Target, probable nicotinate-nucleotide adenylyltransferase from Chloroflexota (possibly one domain of it): MKIGILGGTFDPIHLGHVEVAKQTLAELDIDRILFIPTGTPWMKAGSQITEGMHRRKMVQLSIAGQERMDESGIEIARGGLTFTIDTLRHLINSQGKKDELFLIIGADAASSMHRWKEAGEILDSCTVVVVSRPEQTAFNEEQFNKIRPGASARAIRINSLAIDISGEKIREMVKSGSSISKLVDPAVERYIKKNNLYRGETDG
Starting binder, a 76-residue minibinder: MTSEESEKRLEELAKELAQGDEKFADMIQAVFFQGQRELLSEGYSPEEAVEVMSSEQGKKLVEELAKQGLEYLKQQ

Predicted structure:
Amino acid sequence: MKIGILGGTFDPIHLGHVEVAKQTLAELDIDRILFIPTGTPWMKAGSQITEGMHRRKMVQLSIAGQERMDESGIEIARGGLTFTIDTLRHLINSQGKKDELFLIIGADAASSMHRWKEAGEILDSCTVVVVSRPEQTAFNEEQFNKIRPGASARAIRINSLAIDISGEKIREMVKSGSSISKLVDPAVERYIKKNNLYRGETDG
Amino acid sequence: MTSEESEKRLEELAKELAQGDEKFADMIQAVFFQGQRELLSEGYSPEEAVEVMSSEQGKKLVEELAKQGLEYLKQQ
């Protein structure tokens, strides 16, 4: 089975994430997309991060009608530090060696992949799919050859069809009372309201 | 800021935080580049990501995560 892996904070998941998944399924010979919300603490350093259970639930809600989309809480369950190679190793061990993995990453992140922990093993373990946004300079896949000879020929590029949506902007819009109905799945919008996410209220 | 410039700044910060401990510096760098991937995916620019990581909270976070990473390696 060919499985695309789409990692992210998903705080919240938005229609941009879903469109990238749909575009990947339409353009590549991939059977399923696996969404993996991060357990990551880095958003805490820059801003408040929503608890993993909420982020995972919003992913589940957003993909519920999509037969070729799944999610995994593996990184949330691990909590704290998770390197990309750790996630790939887990998936290979749990999904069986017959599955072919496609790691879907943004062009900006791909530019520093040579600095990622075990970058060579990452390239050995999956096909990298690089997604460029309309406003971004095209990623030069030749950088992967510095990690593994011939790797650029195995990389795949997808040019996103211009959904300029960010979780940070959505969080700001909810805080200010602006509608997000065109940016997220309706079930996610209802979940955000019901659980008072992103309201800017402090404890106390 | 270019991707190459942000990498060098994070590398220099990692060495500063590690105070000469090469294993600690290597783990801090690994944590920084994983964090950079995450922040860029949220729409942060390379410069904004470096600002987050070099903040007082960012430095505390990376030290804690790097200590966790080193402890995990000891148990293997």

Enzymes of this family take part in making NAD. The binder is a small bundle of helices, and its helix 2 supplies most of the interface. There V31 and F32 meet the target's W42, while M27, A30, V31 and Q34 gather around the target's F83. Helix 1 brings S3, E7 and E11 to a polar patch of the target: S112, H114 and R115. At the far end of helix 2, binder E42 forms a salt bridge with target R171. Helices 3 and 4 add contacts around the target's P41, W42 and L81.

Every structure and every change in binding described here is a model's prediction; nothing has been measured. Each step tests one substitution on the parent, the best design so far.

Step 1: F33->M

F33 sits in helix 2 of the binder, with its ring against the target's R115. Methionine is also hydrophobic, but flexible and without a ring. The substitution is predicted to weaken binding greatly, and the parent stays. The model finds no reliable placement for M33, so its contacts cannot be read. Loss of the aromatic ring beside R115 is a likely reason.

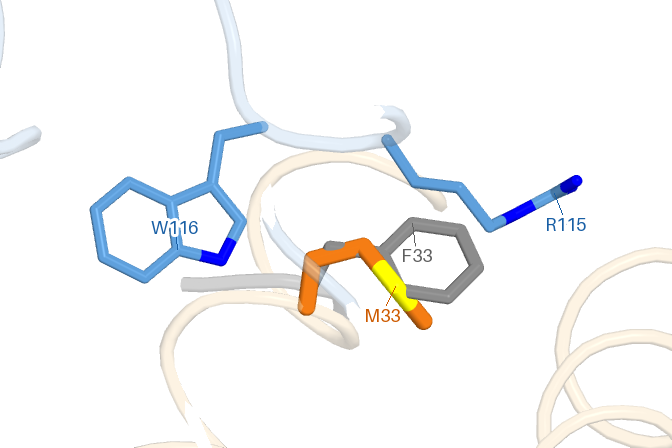
Close-up of F33->M, with the old side chain gray, the new one orange and target residues R115 and W116 blue. Throughout, dashed lines are the polar contacts of just the one model drawn; the text goes by what most predictions agree on, which may be fewer bonds.

Step 2: A30->N

A30, also in helix 2, is a small residue lying against F83 and K117 of the target. Asparagine is larger and polar. By the model, the new design is far less likely to bind, so A30 is kept. N30 still touches both F83 and K117. Elsewhere, binder S3 and E7 lose their hydrogen bonds to S112, and E7 now pairs with R115. A polar side chain probably suits the space beside F83 poorly.

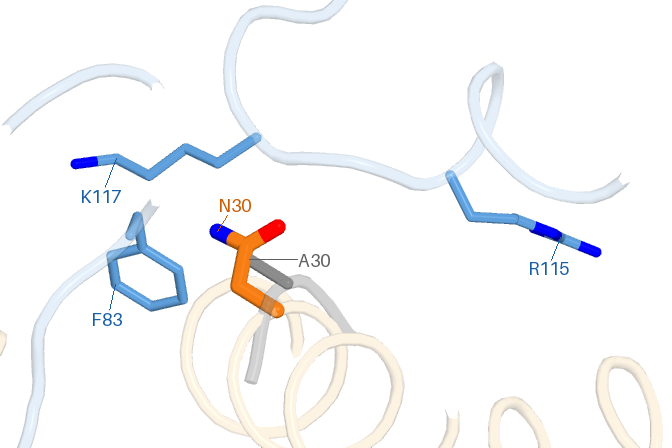
Close-up of A30->N with target residues F83, R115 and K117.

Step 3: S3->P

S3, in helix 1, hydrogen-bonds to the target's S112. Proline has no hydroxyl to offer. The substitution is computed to be unfavorable, by a clear but not extreme margin, and is not carried forward. P3 makes no lasting contact with the target. E7 of the binder gives up S112 for a salt bridge with R115, and Q29 loses its hydrogen bond to R115. The missing polar group at position 3 may account for part of this.

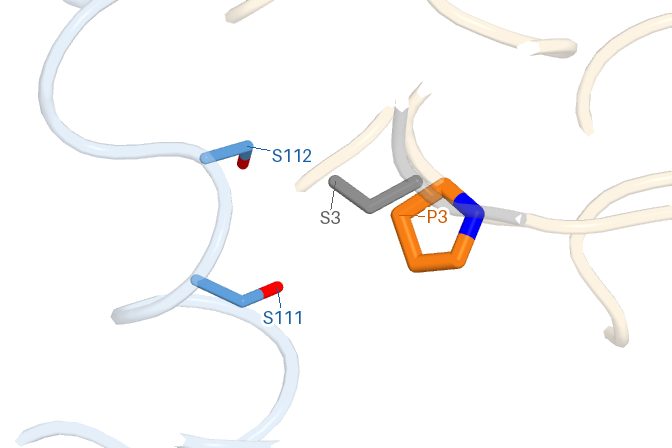
Close-up of S3->P with target residues S111 and S112.

Step 4: V31->A

V31 is at the center of helix 2, touching W42, L81 and F83 of the target. Alanine keeps the hydrophobic character but has less bulk. Binding is predicted to weaken severely, and the parent is unchanged. With no dependable pose for A31, the new contacts stay unknown. The likely cause is lost volume where three hydrophobic target residues meet.

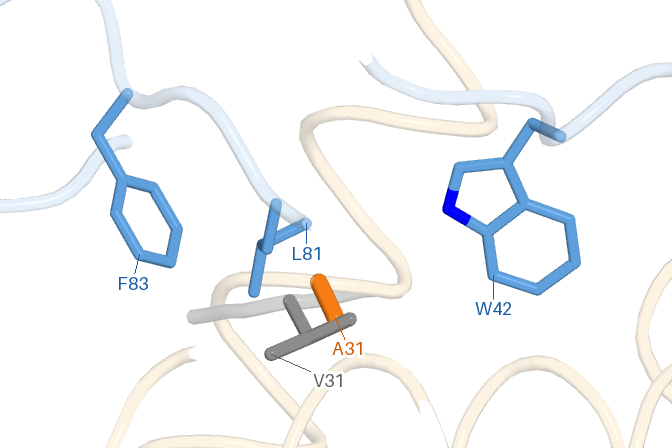
Close-up of V31->A with target residues W42, L81 and F83.

Step 5: Q34->I

Q34, one helical turn from V31, lies on the target's F83 and hydrogen-bonds to both the side chain and the backbone of T84. Isoleucine can fill space but cannot form those bonds. The model rates this design as much less likely to bind; Q34 remains. I34 has no trustworthy placement either. The lost hydrogen bonds to T84 are the simplest explanation.

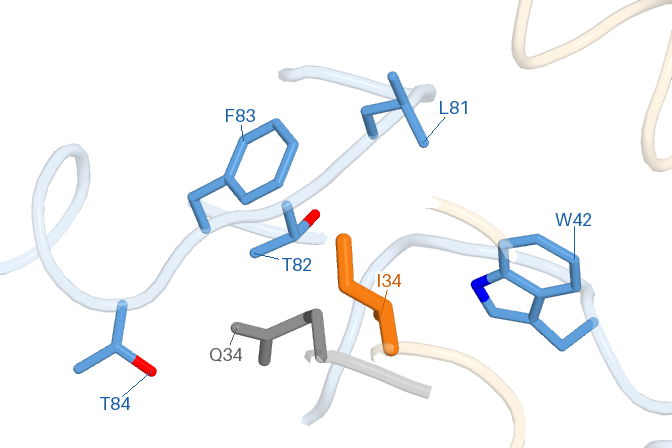
Close-up of Q34->I with target residues W42, L81, T82, F83 and T84.

Step 6: L39->P

L39, near the end of helix 2, makes only faint contact with the target's W42 and M43. Proline tends to interrupt helices. Even so, predicted binding is essentially level with the parent, which is retained. The binder moves to a shifted pose in which P39 meets the target's L6, V20, I105 and V131, while S3 and E7 lose their hydrogen bonds to S112. The contacts do not show why these changes balance out.

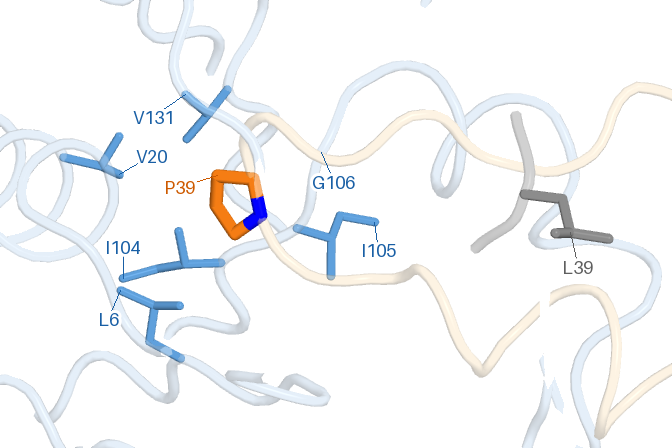
Close-up of L39->P, the old binder laid onto the new pose, with target residues L6, V20, I104, I105, G106 and V131.

Step 7: E11->N

E11, in helix 1, forms a salt bridge with the target's R115. Asparagine is polar but uncharged. This substitution is computed to be strongly unfavorable, and E11 stays. N11 hardly reaches R115. Binder E7 takes up a salt bridge with that arginine, yet S3 and E7 both lose S112, and Q29 loses R115. Removing a negative charge that faces an arginine is the probable fault.

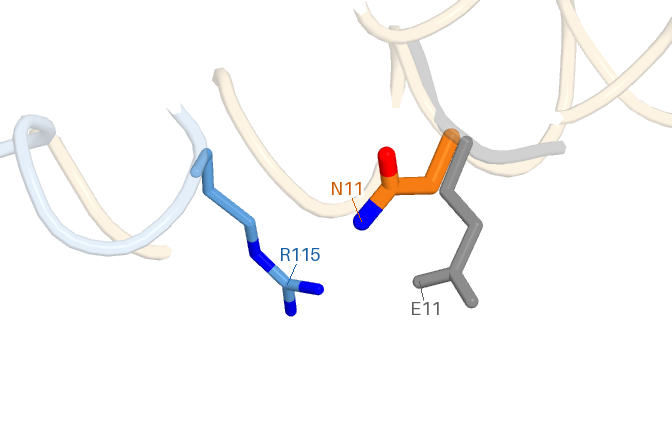
Close-up of E11->N with target residue R115.

Step 8: Y44->E

Y44 lies in the loop after helix 2 and rests on the target's M43. Glutamate exchanges the ring for a negative charge. The model sees no real difference in binding, so the parent is kept. E44 gains a salt bridge with target R171 but also sits close to E168, which carries the same charge. Attraction and repulsion may roughly cancel.

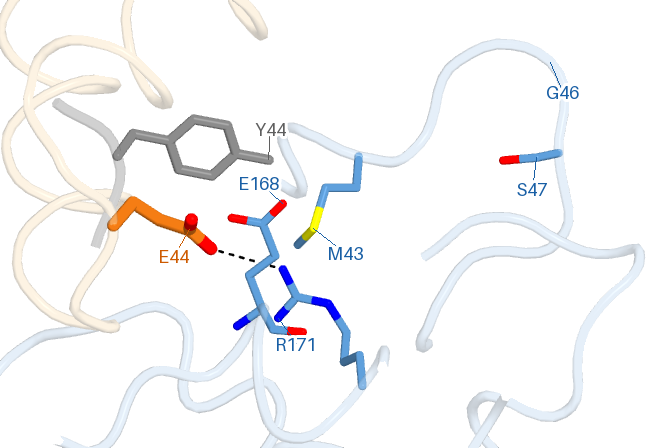
Close-up of Y44->E with target residues M43, G46, S47, E168 and R171.

Step 9: E42->D

E42, near the end of helix 2, touches T9 and M43 of the target and pairs with R171. Aspartate has the same charge on a shorter side chain. The substitution is predicted to strengthen binding, and D42 is carried forward in a new parent. D42 keeps the R171 salt bridge and the M43 contact, loses T9, and gains contact with G167 and backbone-to-backbone hydrogen bonds with G167 and E168. The shorter acid may allow a closer approach without giving up its charge.

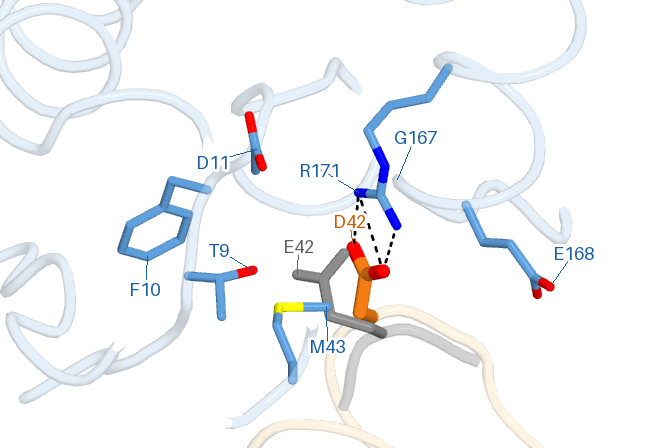
Close-up of E42->D with target residues T9, F10, D11, M43, G167, E168 and R171.

Step 10: L39->I

In the D42 parent, L39 of the binder touches both W42 and M43 of the target. Isoleucine is a hydrophobic residue of the same size but different shape. Predicted binding holds steady, and L39 is retained. I39 keeps W42 and lets go of M43, while V31 regains L81. The similar size and character of the two residues fit this result.

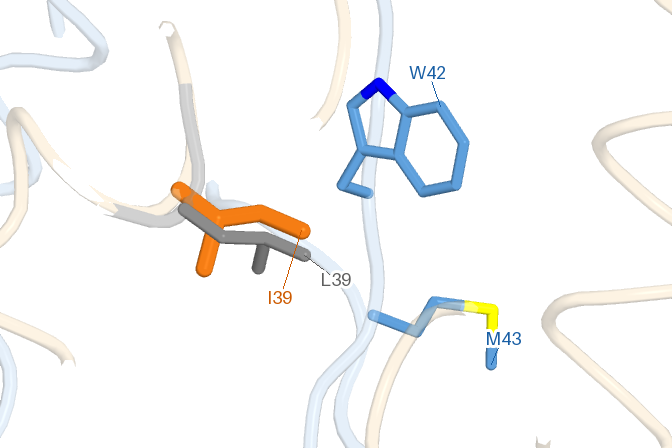
Close-up of L39->I with target residues W42 and M43.

Step 11: F32->N

F32, in helix 2, lies against the target's W42. Asparagine is smaller, polar and not aromatic. By the model, this design is far less likely to bind, and F32 stays. N32 has little contact left with W42. Binder E7 also loses S112 and R115, and A30 loses K117. A polar side chain is probably a poor partner for a tryptophan here.

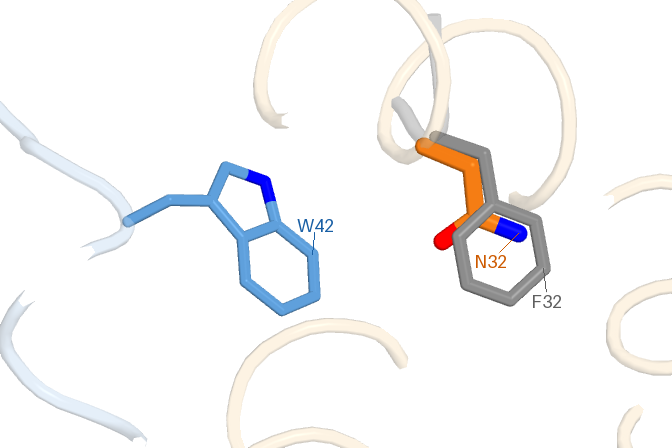
Close-up of F32->N with target residue W42.

Step 12: F32->Y

The same position is tested with tyrosine, which keeps the ring of F32 against the target's W42 and adds a hydroxyl. The outcome is computed to be neutral, so the parent does not change. Y32 still lies on W42; the only listed loss is between binder L39 and target M43. Together with step 11, this suggests that the aromatic ring matters more than the hydroxyl.

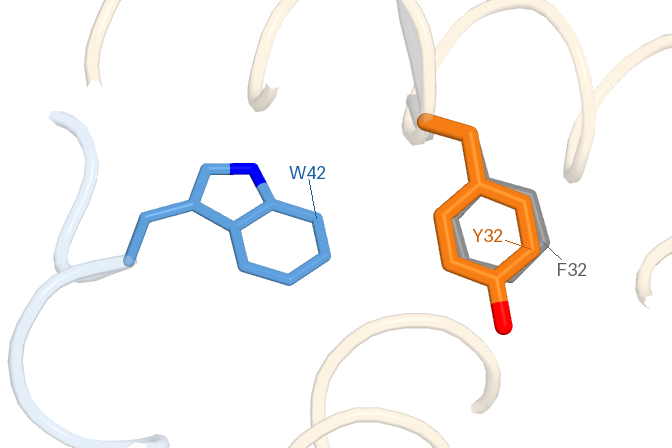
Close-up of F32->Y with target residue W42.

Step 13: E7->W

E7, in helix 1, hydrogen-bonds to the target's S112 and H114 and lies against R115. Tryptophan offers a large ring in place of the charge. Binding is predicted to weaken by a large margin, and E7 is kept. W7 touches the same three residues, but without those hydrogen bonds. Q29 also loses its bond to R115, and Q34 its bond to T84. Contact alone seems unable to replace an acid on this polar patch.

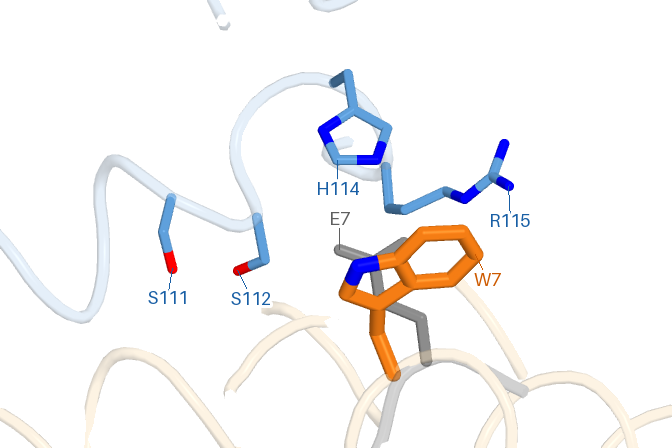
Close-up of E7->W with target residues S111, S112, H114 and R115.

Step 14: D42->R

D42, carried since step 9, pairs with target R171 and touches M43 and G167. Arginine reverses its charge. The model predicts a large loss of binding, and D42 stays. The pose shifts: R42 finds a salt bridge with target D11 and contacts Q48 and I49, but lies near the like-charged R171. E7 loses both S112 and H114. Repulsion between the two arginines is a likely cost.

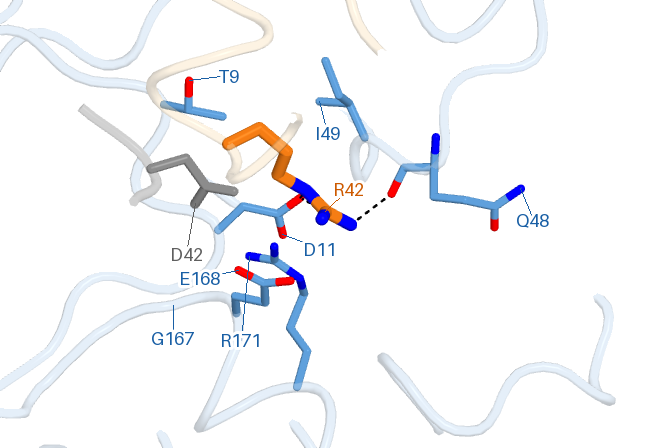
Close-up of D42->R with target residues T9, D11, Q48, I49, G167, E168 and R171.

Step 15: G69->R

G69, in helix 4, has no lasting contact with the target. Arginine adds a long, positively charged side chain. This substitution is computed to be favorable, and the parent now carries both D42 and R69. R69 lies on F83 and forms a salt bridge with D86, although R89 of the target is a like charge nearby. Binder Q34 gains contacts with L81 and T82. The new pairing with D86 probably outweighs the repulsion from R89.

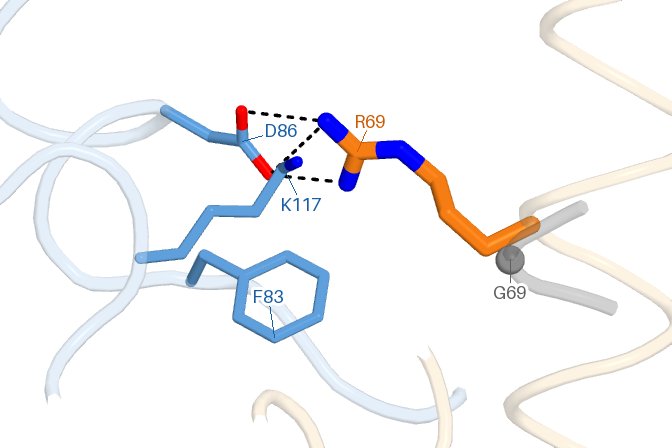
Close-up of G69->R with target residues F83, D86 and K117.

Step 16: L65->F

L65, one turn before R69 in helix 4, rests on the target's L81. Phenylalanine is bulkier and aromatic. The new design is much less likely to bind, by the model, so L65 remains. F65 touches both W42 and L81, yet E7 loses S112 and H114, and M27 loses F83. The extra bulk may disturb the fit elsewhere.

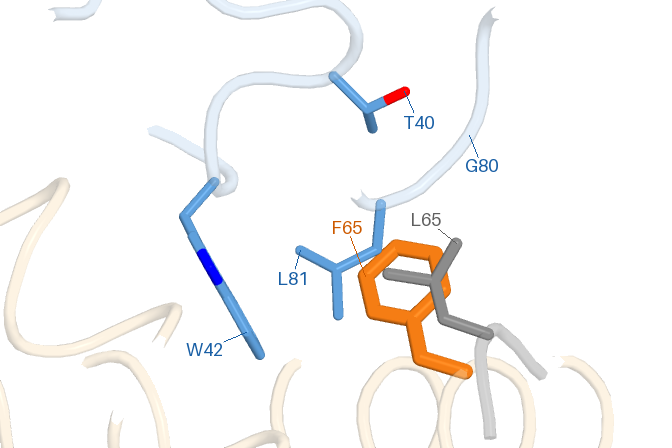
Close-up of L65->F with target residues T40, W42, G80 and L81.

Step 17: F33->P

F33 returns, now touching S112 and R115 of the target. Proline is smaller, has no aromatic ring and fits poorly within a helix. The predicted loss of binding is again large, and F33 is kept. P33 touches R115 and W116, while E7 loses S112 and Q29 loses R115. As with methionine in step 1, the aromatic ring is gone, which may be the shared cause.

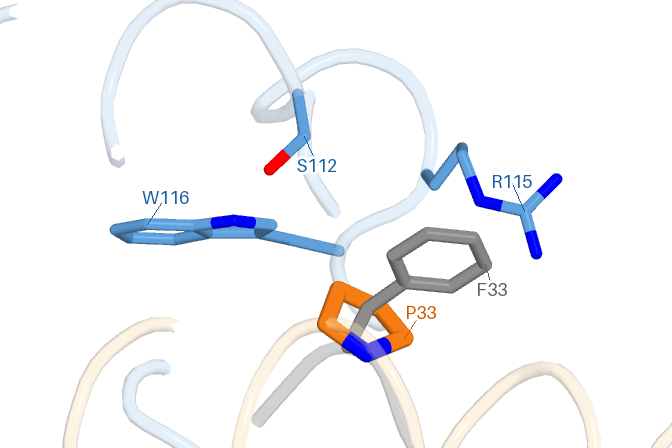
Close-up of F33->P with target residues S112, R115 and W116.

Step 18: E48->A

E48, in helix 3, lies near the target's E168, a residue of like charge. Alanine removes that charge. The substitution is nevertheless predicted to weaken binding, plainly though not drastically, and E48 stays. A48 has no lasting contact; Q34 loses its bond to the T82 backbone, and Y44 loses K44. Relief of repulsion would suggest the opposite result, so the contacts leave this one unexplained.

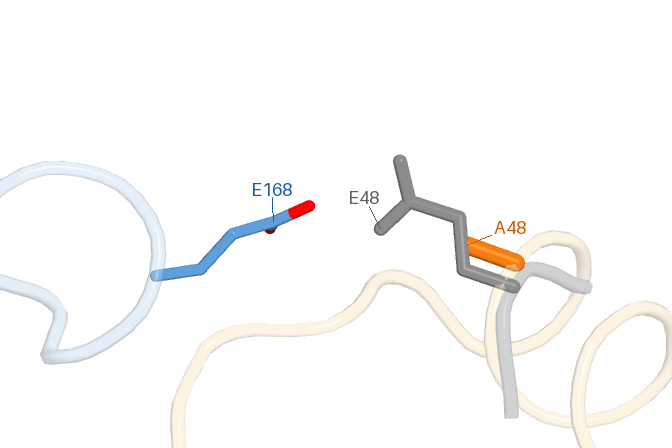
Close-up of E48->A with target residue E168.

The best design is therefore the parent from step 15, which differs from the start by E42->D and G69->R. Together they are predicted to strengthen binding greatly.

Final binder: MTSEESEKRLEELAKELAQGDEKFADMIQAVFFQGQRELLSDGYSPEEAVEVMSSEQGKKLVEELAKQRLEYLKQQ

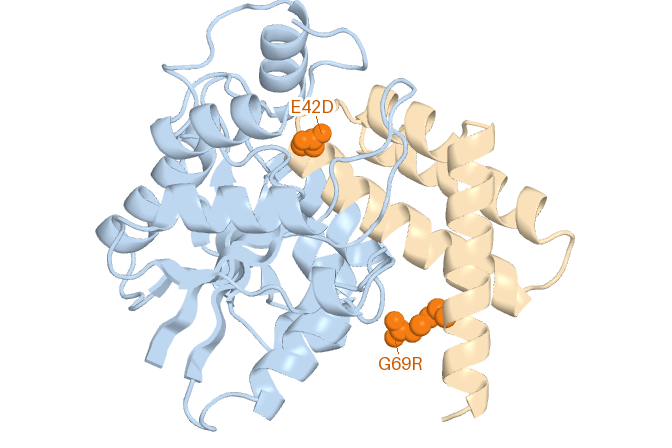
The whole final complex, target pale blue and binder pale orange, with the side chains that differ from the start as orange spheres.

What this target wants

The predictions favor a hydrophobic center on helix 2, facing the target's W42, L81 and F83. Position 32 needs an aromatic ring, since tyrosine serves as well as phenylalanine and asparagine does not. Position 33 also favors phenylalanine; methionine and proline both fail there. V31 should keep its bulk and A30 should stay small and nonpolar, though each rests on a single test. Q34 is best left able to hydrogen-bond with T84.

Around that center, charge should complement the target. Acids suit positions 7 and 11, near R115, and position 42, near R171, where aspartate is favored over glutamate and arginine is strongly disfavored. A serine at position 3 helps at S112. At position 69, an arginine that can reach D86 is favored over glycine.

Position 39 tolerates isoleucine and even proline, and position 44 accepts glutamate, so neither seems decisive. L65 is better not enlarged to phenylalanine. E48 is better kept, for reasons the contacts do not reveal. Above all, the predictions advise against polar groups facing W42 or F83, and against giving up the acids that face the target's arginines.